# Reading a minibinder's interface with a NIPSNAP domain

The target is a NIPSNAP domain-containing protein, or possibly one domain of it. Its binding site combines an alanine-rich helical surface with a neighbouring loop and strands, and includes several charged side chains. All structures and binding outcomes here are computed predictions, with nothing measured experimentally.

Target sequence: MLHQLRIYEIFERNKAAFHARFRDHAARIMARHGFKIVAMWETRSATRTEFAYILAWPDAETKAARWASFMADPEWTEIKRVTAIEHGDLVGAIEDRLMVLTDYSPRL

Starting minibinder, 75 residues: MDFRNLSKEDEKEFEEIYQKALEFAKEKNSKVLYLAAFALEKDFEGGDEEFDYSFYKDFFPEDLAEEIYNFFKRR

Here is the predicted structure of the unmutated complex.
């Protein structure tokens, strides 16, 4: 079991559009491609607003295959194109960490 | 830069990168790598405003991943 932490820079000027896109489109398309979302958060630091989420994967090979199929999904790519025209960039910097749960951690 | 107004030089440079990605997918005989190459083409067509380098570096050799990064980051 692997967990994948994703941290997106998002922007106060258009984060409502980001949340709508993720809530109404990205999450269901991810589910269609076999993504298992553990949880999703918004947080803020002194320098930026962030959207963070954790994915669960049985192994790295499954992660790679499902990510490739999701990123190539024509519905998803069209939605990104349309929202970029309407709102500009919804996502800035992206951080990605592959993680192994410690044996003393609460279960996720 | 607004990718909706990409130059002919940018299109040629991207085509070279894309052909390298397709050649690598063919060499590995990998459906997953063909999907990653297709995702790369879609990022180019969509204007690359939300480019996800961490995705591409998991699939392609270091030299090619660096070419991809440098192409999109100068936008």
């Amino acid at each position: 079991m692997l967990h994948q932490l994703r941290i997106y820079e998002i922007f106060e000027r258009n984060k409502a559009a980001f949340h709508a896109r993720f809530r109404d489109h990205a999450a269901r398309i991810m589910a269609r491609h076999g993504f298992k979302i553990v949880a999703m958060w918004e947080t803020r630091s002194a320098t930026r607003t962030e959207f963070a989420y954790i994915l669960a994967w049985p192994d790295a090979e499954t992660k790679a295959a499902r990510w490739a199929s999701f990123m190539a999904d024509p519905e998803w790519t069209e939605i990104k194109r349309v929202t970029a025209i309407e709102h500009g960039d919804l996502v800035g910097a992206i951080e990605d960490r592959l993680m192994v749960l410690t044996d003393y951690s609460p279960r996720l | 830069m607004d990718f909706r107004n990409l130059s002919k030089e940018d299109e040629k440079e991207f085509e070279e990168i894309y052909q390298k990605a397709l050649e690598f997918a063919k060499e590995k005989n990998s459906k997953v790598l063909y999907l990653a190459a297709f995702a790369l083409e879609k990022d180019f067509e969509g204007g690359d405003e939300e480019f996800d380098y961490s995705f591409y570096k998991d699939f392609f050799p270091e030299d090619l991943a660096e070419e991809i990064y440098n192409f999109f980051k100068r936008r």

The binder's second and third helices lie against the target's helical surface, with binder Phe55 meeting target Trp67, Ala68 and Met71. The loop connecting them reaches target Arg6 and Arg21. Each step modifies the running best, initially this design, and is compared with it.

## Step 1: V32I

Binder Val32, in helix 2, rests against target Ala65. With isoleucine, predicted binding is reduced, so valine stays. Ile32 touches the same alanine, and the contacts do not explain the loss.

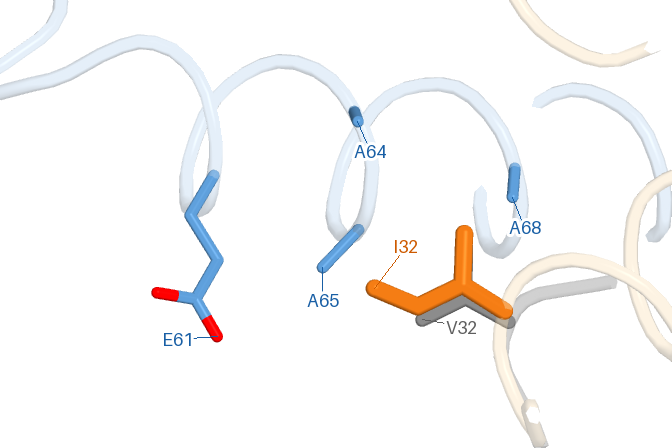
V32I beside target Glu61, Ala64, Ala65 and Ala68, with the old side chain gray, the new one orange and target residues blue. Here and below, any dashes link polar atoms that lie close in one sampled model; the description keeps to bonds found in a majority of the models.

## Step 2: L35F

A turn along, binder Leu35 covers target Ala68, Ser69 and Ala72. Phenylalanine ranks worse and is dropped. The ring misses Ala72, and among other shifts binder Asp43 loses its salt bridge to target Lys80. A rigid aromatic probably fits this surface less well than leucine and displaces the helix.

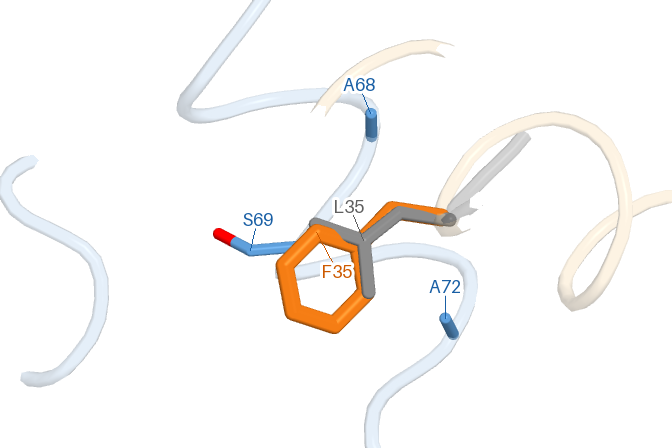
L35F against target Ala68, Ser69 and Ala72.

## Step 3: E49Y

Glu49, in the binder's loop, touches target Asp89, bringing like charges together. Tyrosine leaves predicted binding essentially unchanged and is not kept. It removes the charge and contacts target Ala84 as well as Asp89, so relieving that repulsion seems insufficient by itself.

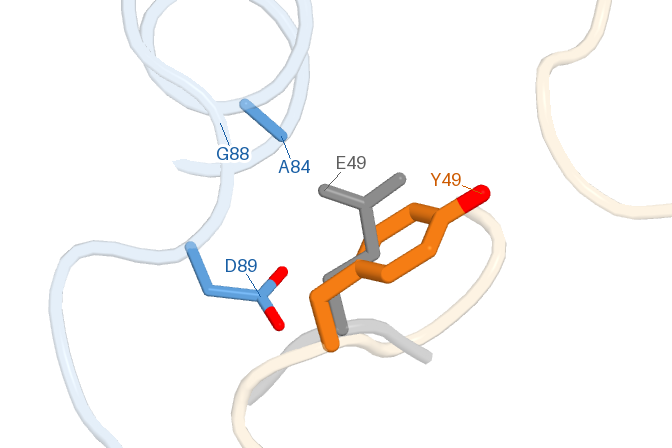
E49Y near target Ala84, Gly88 and Asp89.

## Step 4: A36V

Binder Ala36, in helix 2, only grazes target Ala68. The modelled interface improves with valine, and A36V enters the running best.

Val36 still makes only marginal contact. Elsewhere, binder Glu50 gains contact with target Leu90, while binder Asp58 loses its salt bridge to target Lys63 and binder Phe59 leaves Ala68. The extra bulk may subtly reseat the helices, though the contacts give no clear explanation.

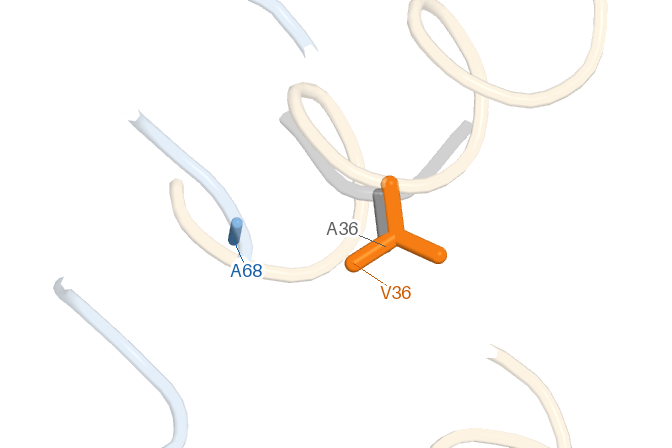
A36V opposite target Ala68.

## Step 5: K42N

Further along helix 2, binder Lys42 leans on target Thr77. Asparagine ranks about the same, and lysine stays. The shorter, neutral side chain still reaches Thr77, suggesting that the positive charge matters little in this design.

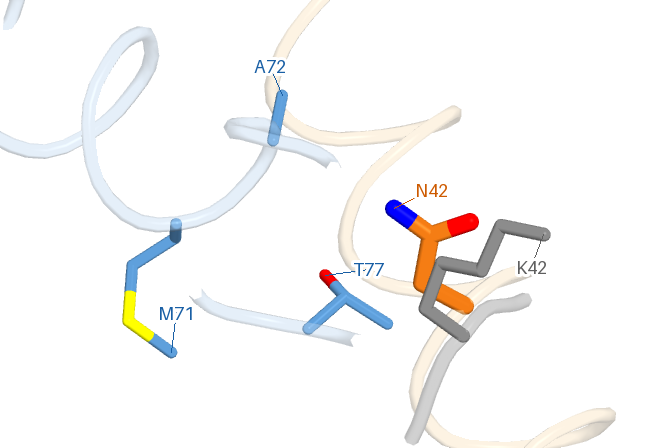
K42N with target Met71, Ala72 and Thr77.

## Step 6: E49G

In the running best, binder Glu49 now just brushes target Asp89. Predicted binding is improved by glycine, which is carried forward. Gly49 makes only glancing contact with target Asp89 and Val91. Since tyrosine removed the charge earlier without benefit, the likelier advantage is glycine's small size or backbone freedom, which may let the loop settle.

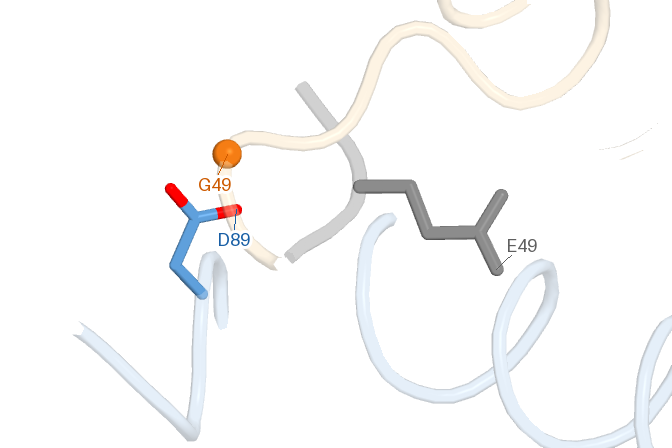
E49G near target Asp89, with the old binder superimposed on the new pose.

## Step 7: K42N

Binder Lys42 still contacts target Thr77, and asparagine is now tried with Gly49 present. The modelled interface deteriorates, so lysine remains.

Asn42 adds a hydrogen bond to Thr77, but the loop rearranges: binder Asp48 engages target Arg21 and Leu90, while binder Glu50 loses its salt bridge and hydrogen bond to them. That exchange may be the cost. A change tolerated in one background can evidently do harm in another.

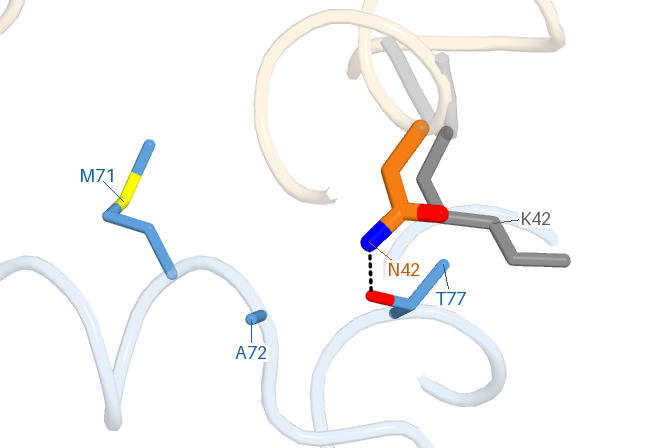
K42N beside target Met71, Ala72 and Thr77.

## Step 8: D52E

Asp52, in the binder's loop, forms a salt bridge with target Arg6 and lies against target Ile94, both on strands. Glutamate ranks far worse and is discarded.

Both contacts survive, but the longer side chain brings its carboxylate near target Asp96, and binder Ser54 loses its hydrogen bond to Arg6. The site appears to need the charge precisely placed, so even one extra methylene is costly.

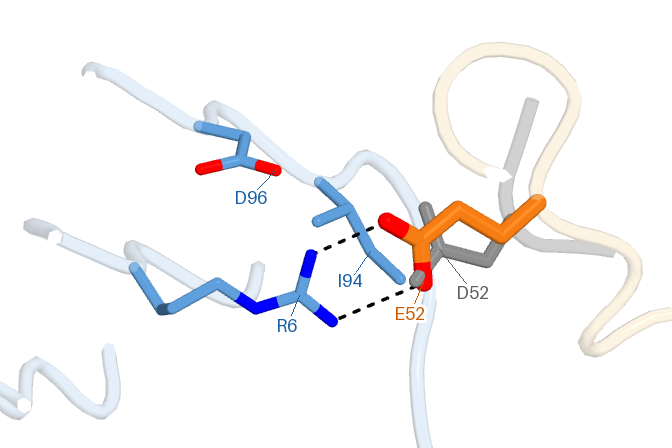
D52E among target Arg6, Ile94 and Asp96.

## Step 9: F59Y

Binder Phe59, in helix 3, sits against target Ala64. With tyrosine, predicted binding is about unchanged, and the running best stands. Tyr59 hydrogen-bonds to the Ala64 backbone and also reaches target Ala68. The new bond may only repay the cost of taking the hydroxyl out of water.

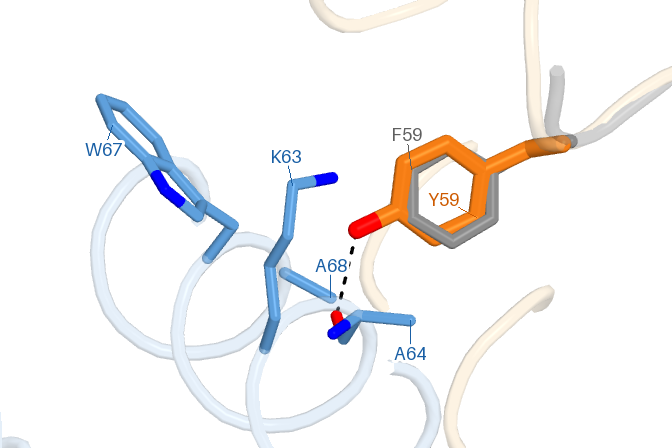
F59Y with target Lys63, Ala64, Trp67 and Ala68.

## Step 10: R4Q

Arg4, in a loop near the binder's N terminus, has no persistent contact with the target. Glutamine ranks much the same and is not adopted. It makes no lasting contact either, as one would expect this far from the interface.

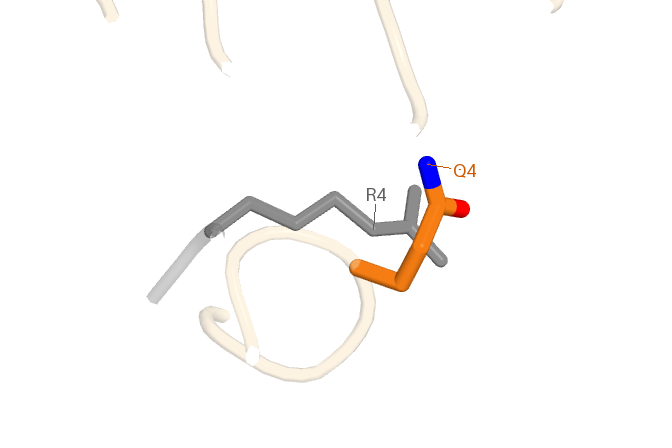
R4Q, with the old binder superimposed on the new pose and no target residue near enough to draw.

## Step 11: G46S

Binder Gly46, at the end of helix 2, has no regular partner on the target. The modelled interface holds level with serine, so glycine stays. Ser46 finds no partner either, which probably accounts for the indifference.

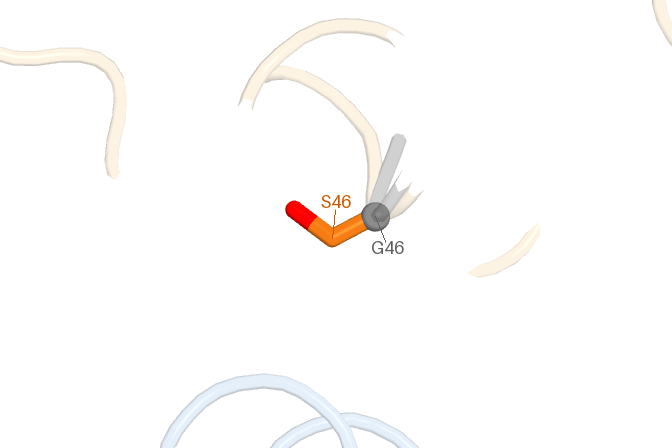
G46S, with no target residue within drawing distance.

## Step 12: G46S+D48S+F59Y

Binder Gly46 is free of the target, loop residue Asp48 skims target Lys80, and binder Phe59 touches target Ala64. With these changes together, predicted binding is improved, and all three join the running best.

Ser46 now meets target Arg81, Ser48 lightly touches target Ala84 and Asp89, and Tyr59 again adds its backbone hydrogen bond and Ala68 contact. Binder Asp58 also regains its salt bridge to target Lys63. G46S and F59Y were each neutral alone, but D48S is untested alone, so the gain could come from removing an acid near Asp89 or from the combination.

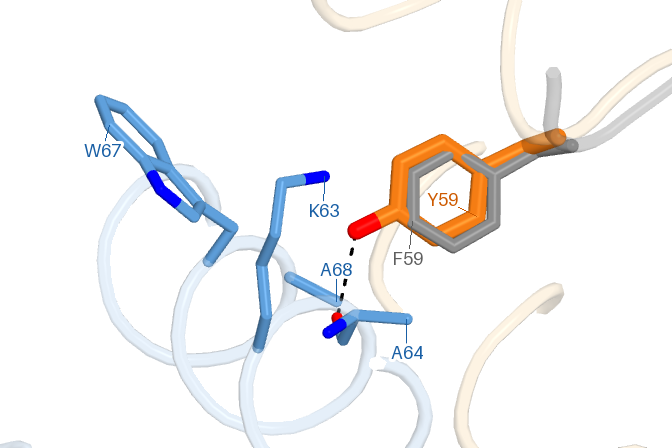
F59Y beside target Lys63, Ala64, Trp67 and Ala68.

## Step 13: F38K

Binder Phe38, in helix 2, contacts target Ala72. Lysine makes no appreciable difference to the ranking and is not retained. It keeps the contact, plausibly through its aliphatic stem, so a ring seems unnecessary here.

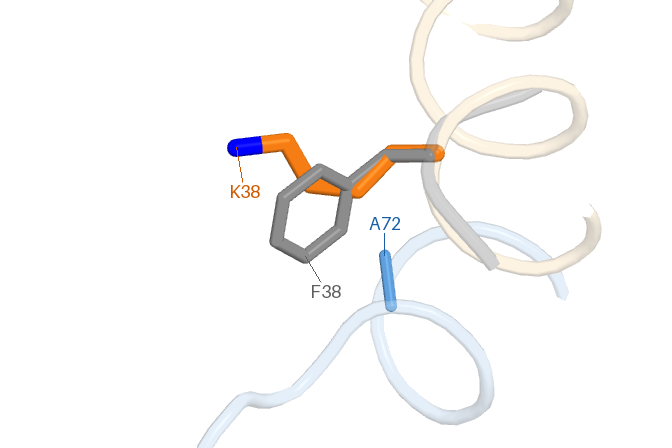
F38K next to target Ala72.

## Step 14: A39L

Its neighbour in the binder, Ala39, faces target Met71. The modelled interface deteriorates sharply with leucine, and alanine stays.

Leu39 reaches both Met71 and Ala72, but binder Leu35, Val36 and Phe38 lose their respective contacts with target Ser69, Ala68 and Ala72. The larger side chain probably wedges the helices apart.

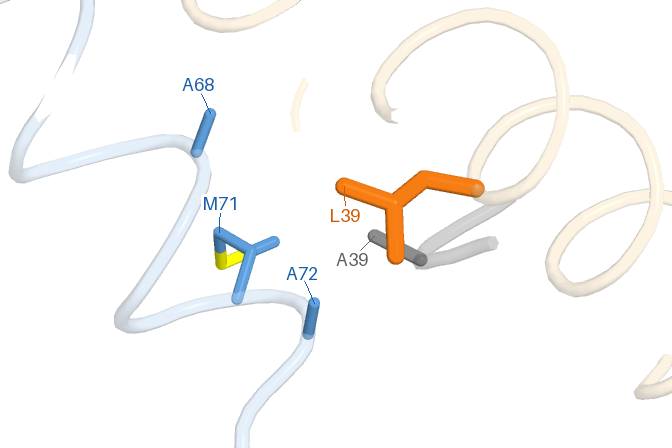
A39L facing target Ala68, Met71 and Ala72.

## Step 15: F38Q+Y53E+Y59F

Binder Phe38 touches target Ala72. In binder helix 3, Tyr53 has no stable target contact, while Tyr59 bonds to the backbone of target Ala64 and reaches Ala68. Predicted binding is effectively unchanged by the trio, and none is kept.

Gln38 preserves the Ala72 contact, Glu53 stays unengaged, and Phe59 gives up the hydrogen bond and Ala68. The hydroxyl at 59 may be dispensable, although opposing effects could be cancelling.

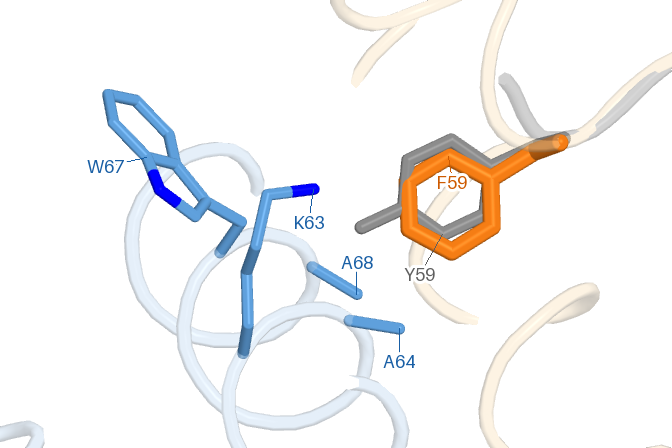
Y59F with target Lys63, Ala64, Trp67 and Ala68.

## Step 16: E50N

Glu50, in the binder's loop, forms a salt bridge with target Arg21, hydrogen-bonds to the target's Leu90 backbone, and lies along its Asp89 to Val91 stretch. Asparagine ranks worse, so glutamate remains.

Asn50 scarcely reaches target Arg21 and Lys80, and binder Gly49 loses its backbone hydrogen bond to Asp89. Glutamate's length and charge together seem to anchor the loop, despite the acid nearby.

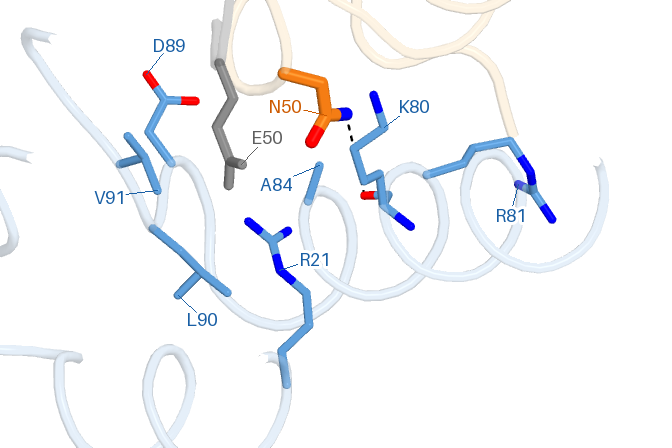
E50N amid target Arg21, Lys80, Asp89, Leu90 and Val91.

## Step 17: V32L+S48N+D52L

Binder Val32 touches target Ala65, binder Ser48 grazes target Ala84 and Asp89, and binder Asp52 engages target Arg6 and Ile94. Predicted binding is greatly reduced, and the set is rejected.

No reliable pose emerges, so there are no new contacts to interpret. Losing the Asp52 salt bridge is a reasonable suspect given that position's sensitivity, but the three effects cannot be separated.

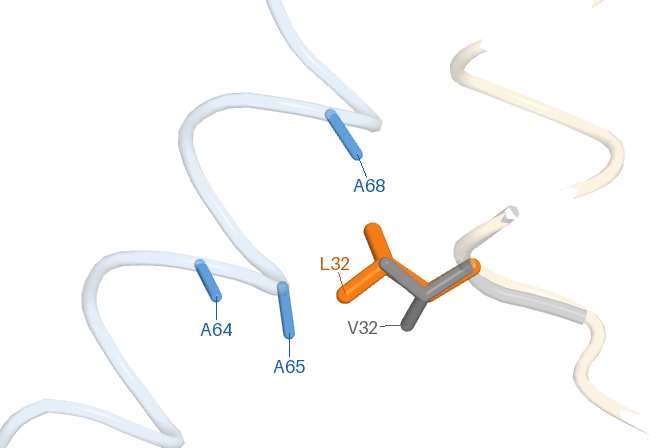
V32L near target Ala64, Ala65 and Ala68, with the variant superimposed on the earlier design's pose.

## Step 18: A39V

Binder Ala39 sits against target Met71. With valine the design ranks worse, and alanine is retained.

Val39 adds contact with target Ala72, but binder Val36, Asp43 and Ser46 lose their respective links to target Ala68, Lys80 and Arg81. The penalty is milder than leucine's, consistent with a tight space where the cost grows with side-chain size.

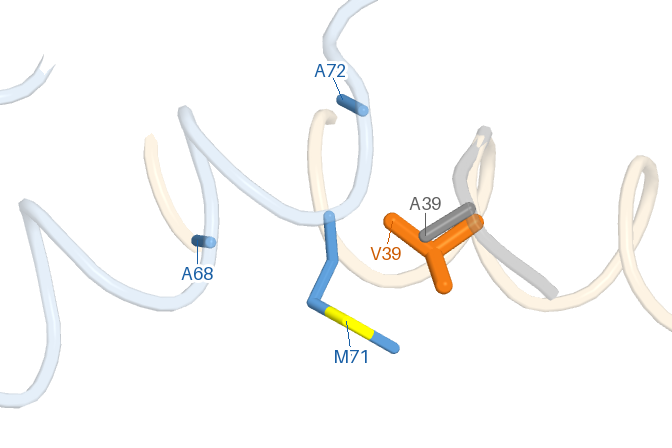
A39V facing target Ala68, Met71 and Ala72.

## The resulting design: A36V+G46S+D48S+E49G+F59Y

The overall best is the design from step 12, which ranks far better than the start and has a confidently predicted interface.

Final sequence: MDFRNLSKEDEKEFEEIYQKALEFAKEKNSKVLYLVAFALEKDFESGSGEFDYSFYKDYFPEDLAEEIYNFFKRR

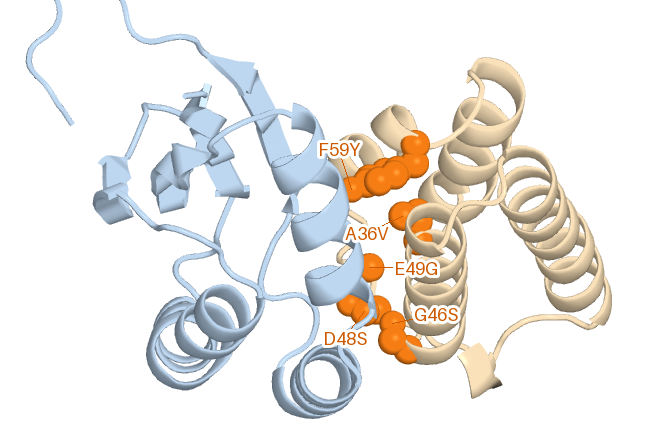
The whole final complex, with the target pale blue, the binder pale orange and side chains that differ from the start as orange spheres.

## What this target wants from a binder

Against the target's alanine-rich surface, the predictions favor closely sized aliphatic side chains on the binder: Val32, Leu35, Val36 and especially the small Ala39. Extra bulk helps at 36, whereas the larger residues tried at 32, 35 and 39 are best avoided. Position 38 tolerates lysine, position 59 takes phenylalanine or tyrosine, and lysine is the safer choice at 42. Binder Phe55 and the salt bridges from Asp43 and Asp58 to target Lys80 and Lys63 also feature in the interface, though none is tested directly.

In the binder's loop, the predictions favor acids with the reach to suit each target arginine: Glu50 for Arg21 and Asp52 for Arg6. Around them they favor small residues, namely Gly49 and, as part of a combined change, Ser46 and Ser48. They disfavor a short neutral residue at 50 and a longer acid at 52 that approaches target Asp96. Throughout, an added contact is a poor guide by itself, because a side chain can gain one while costing its neighbours theirs.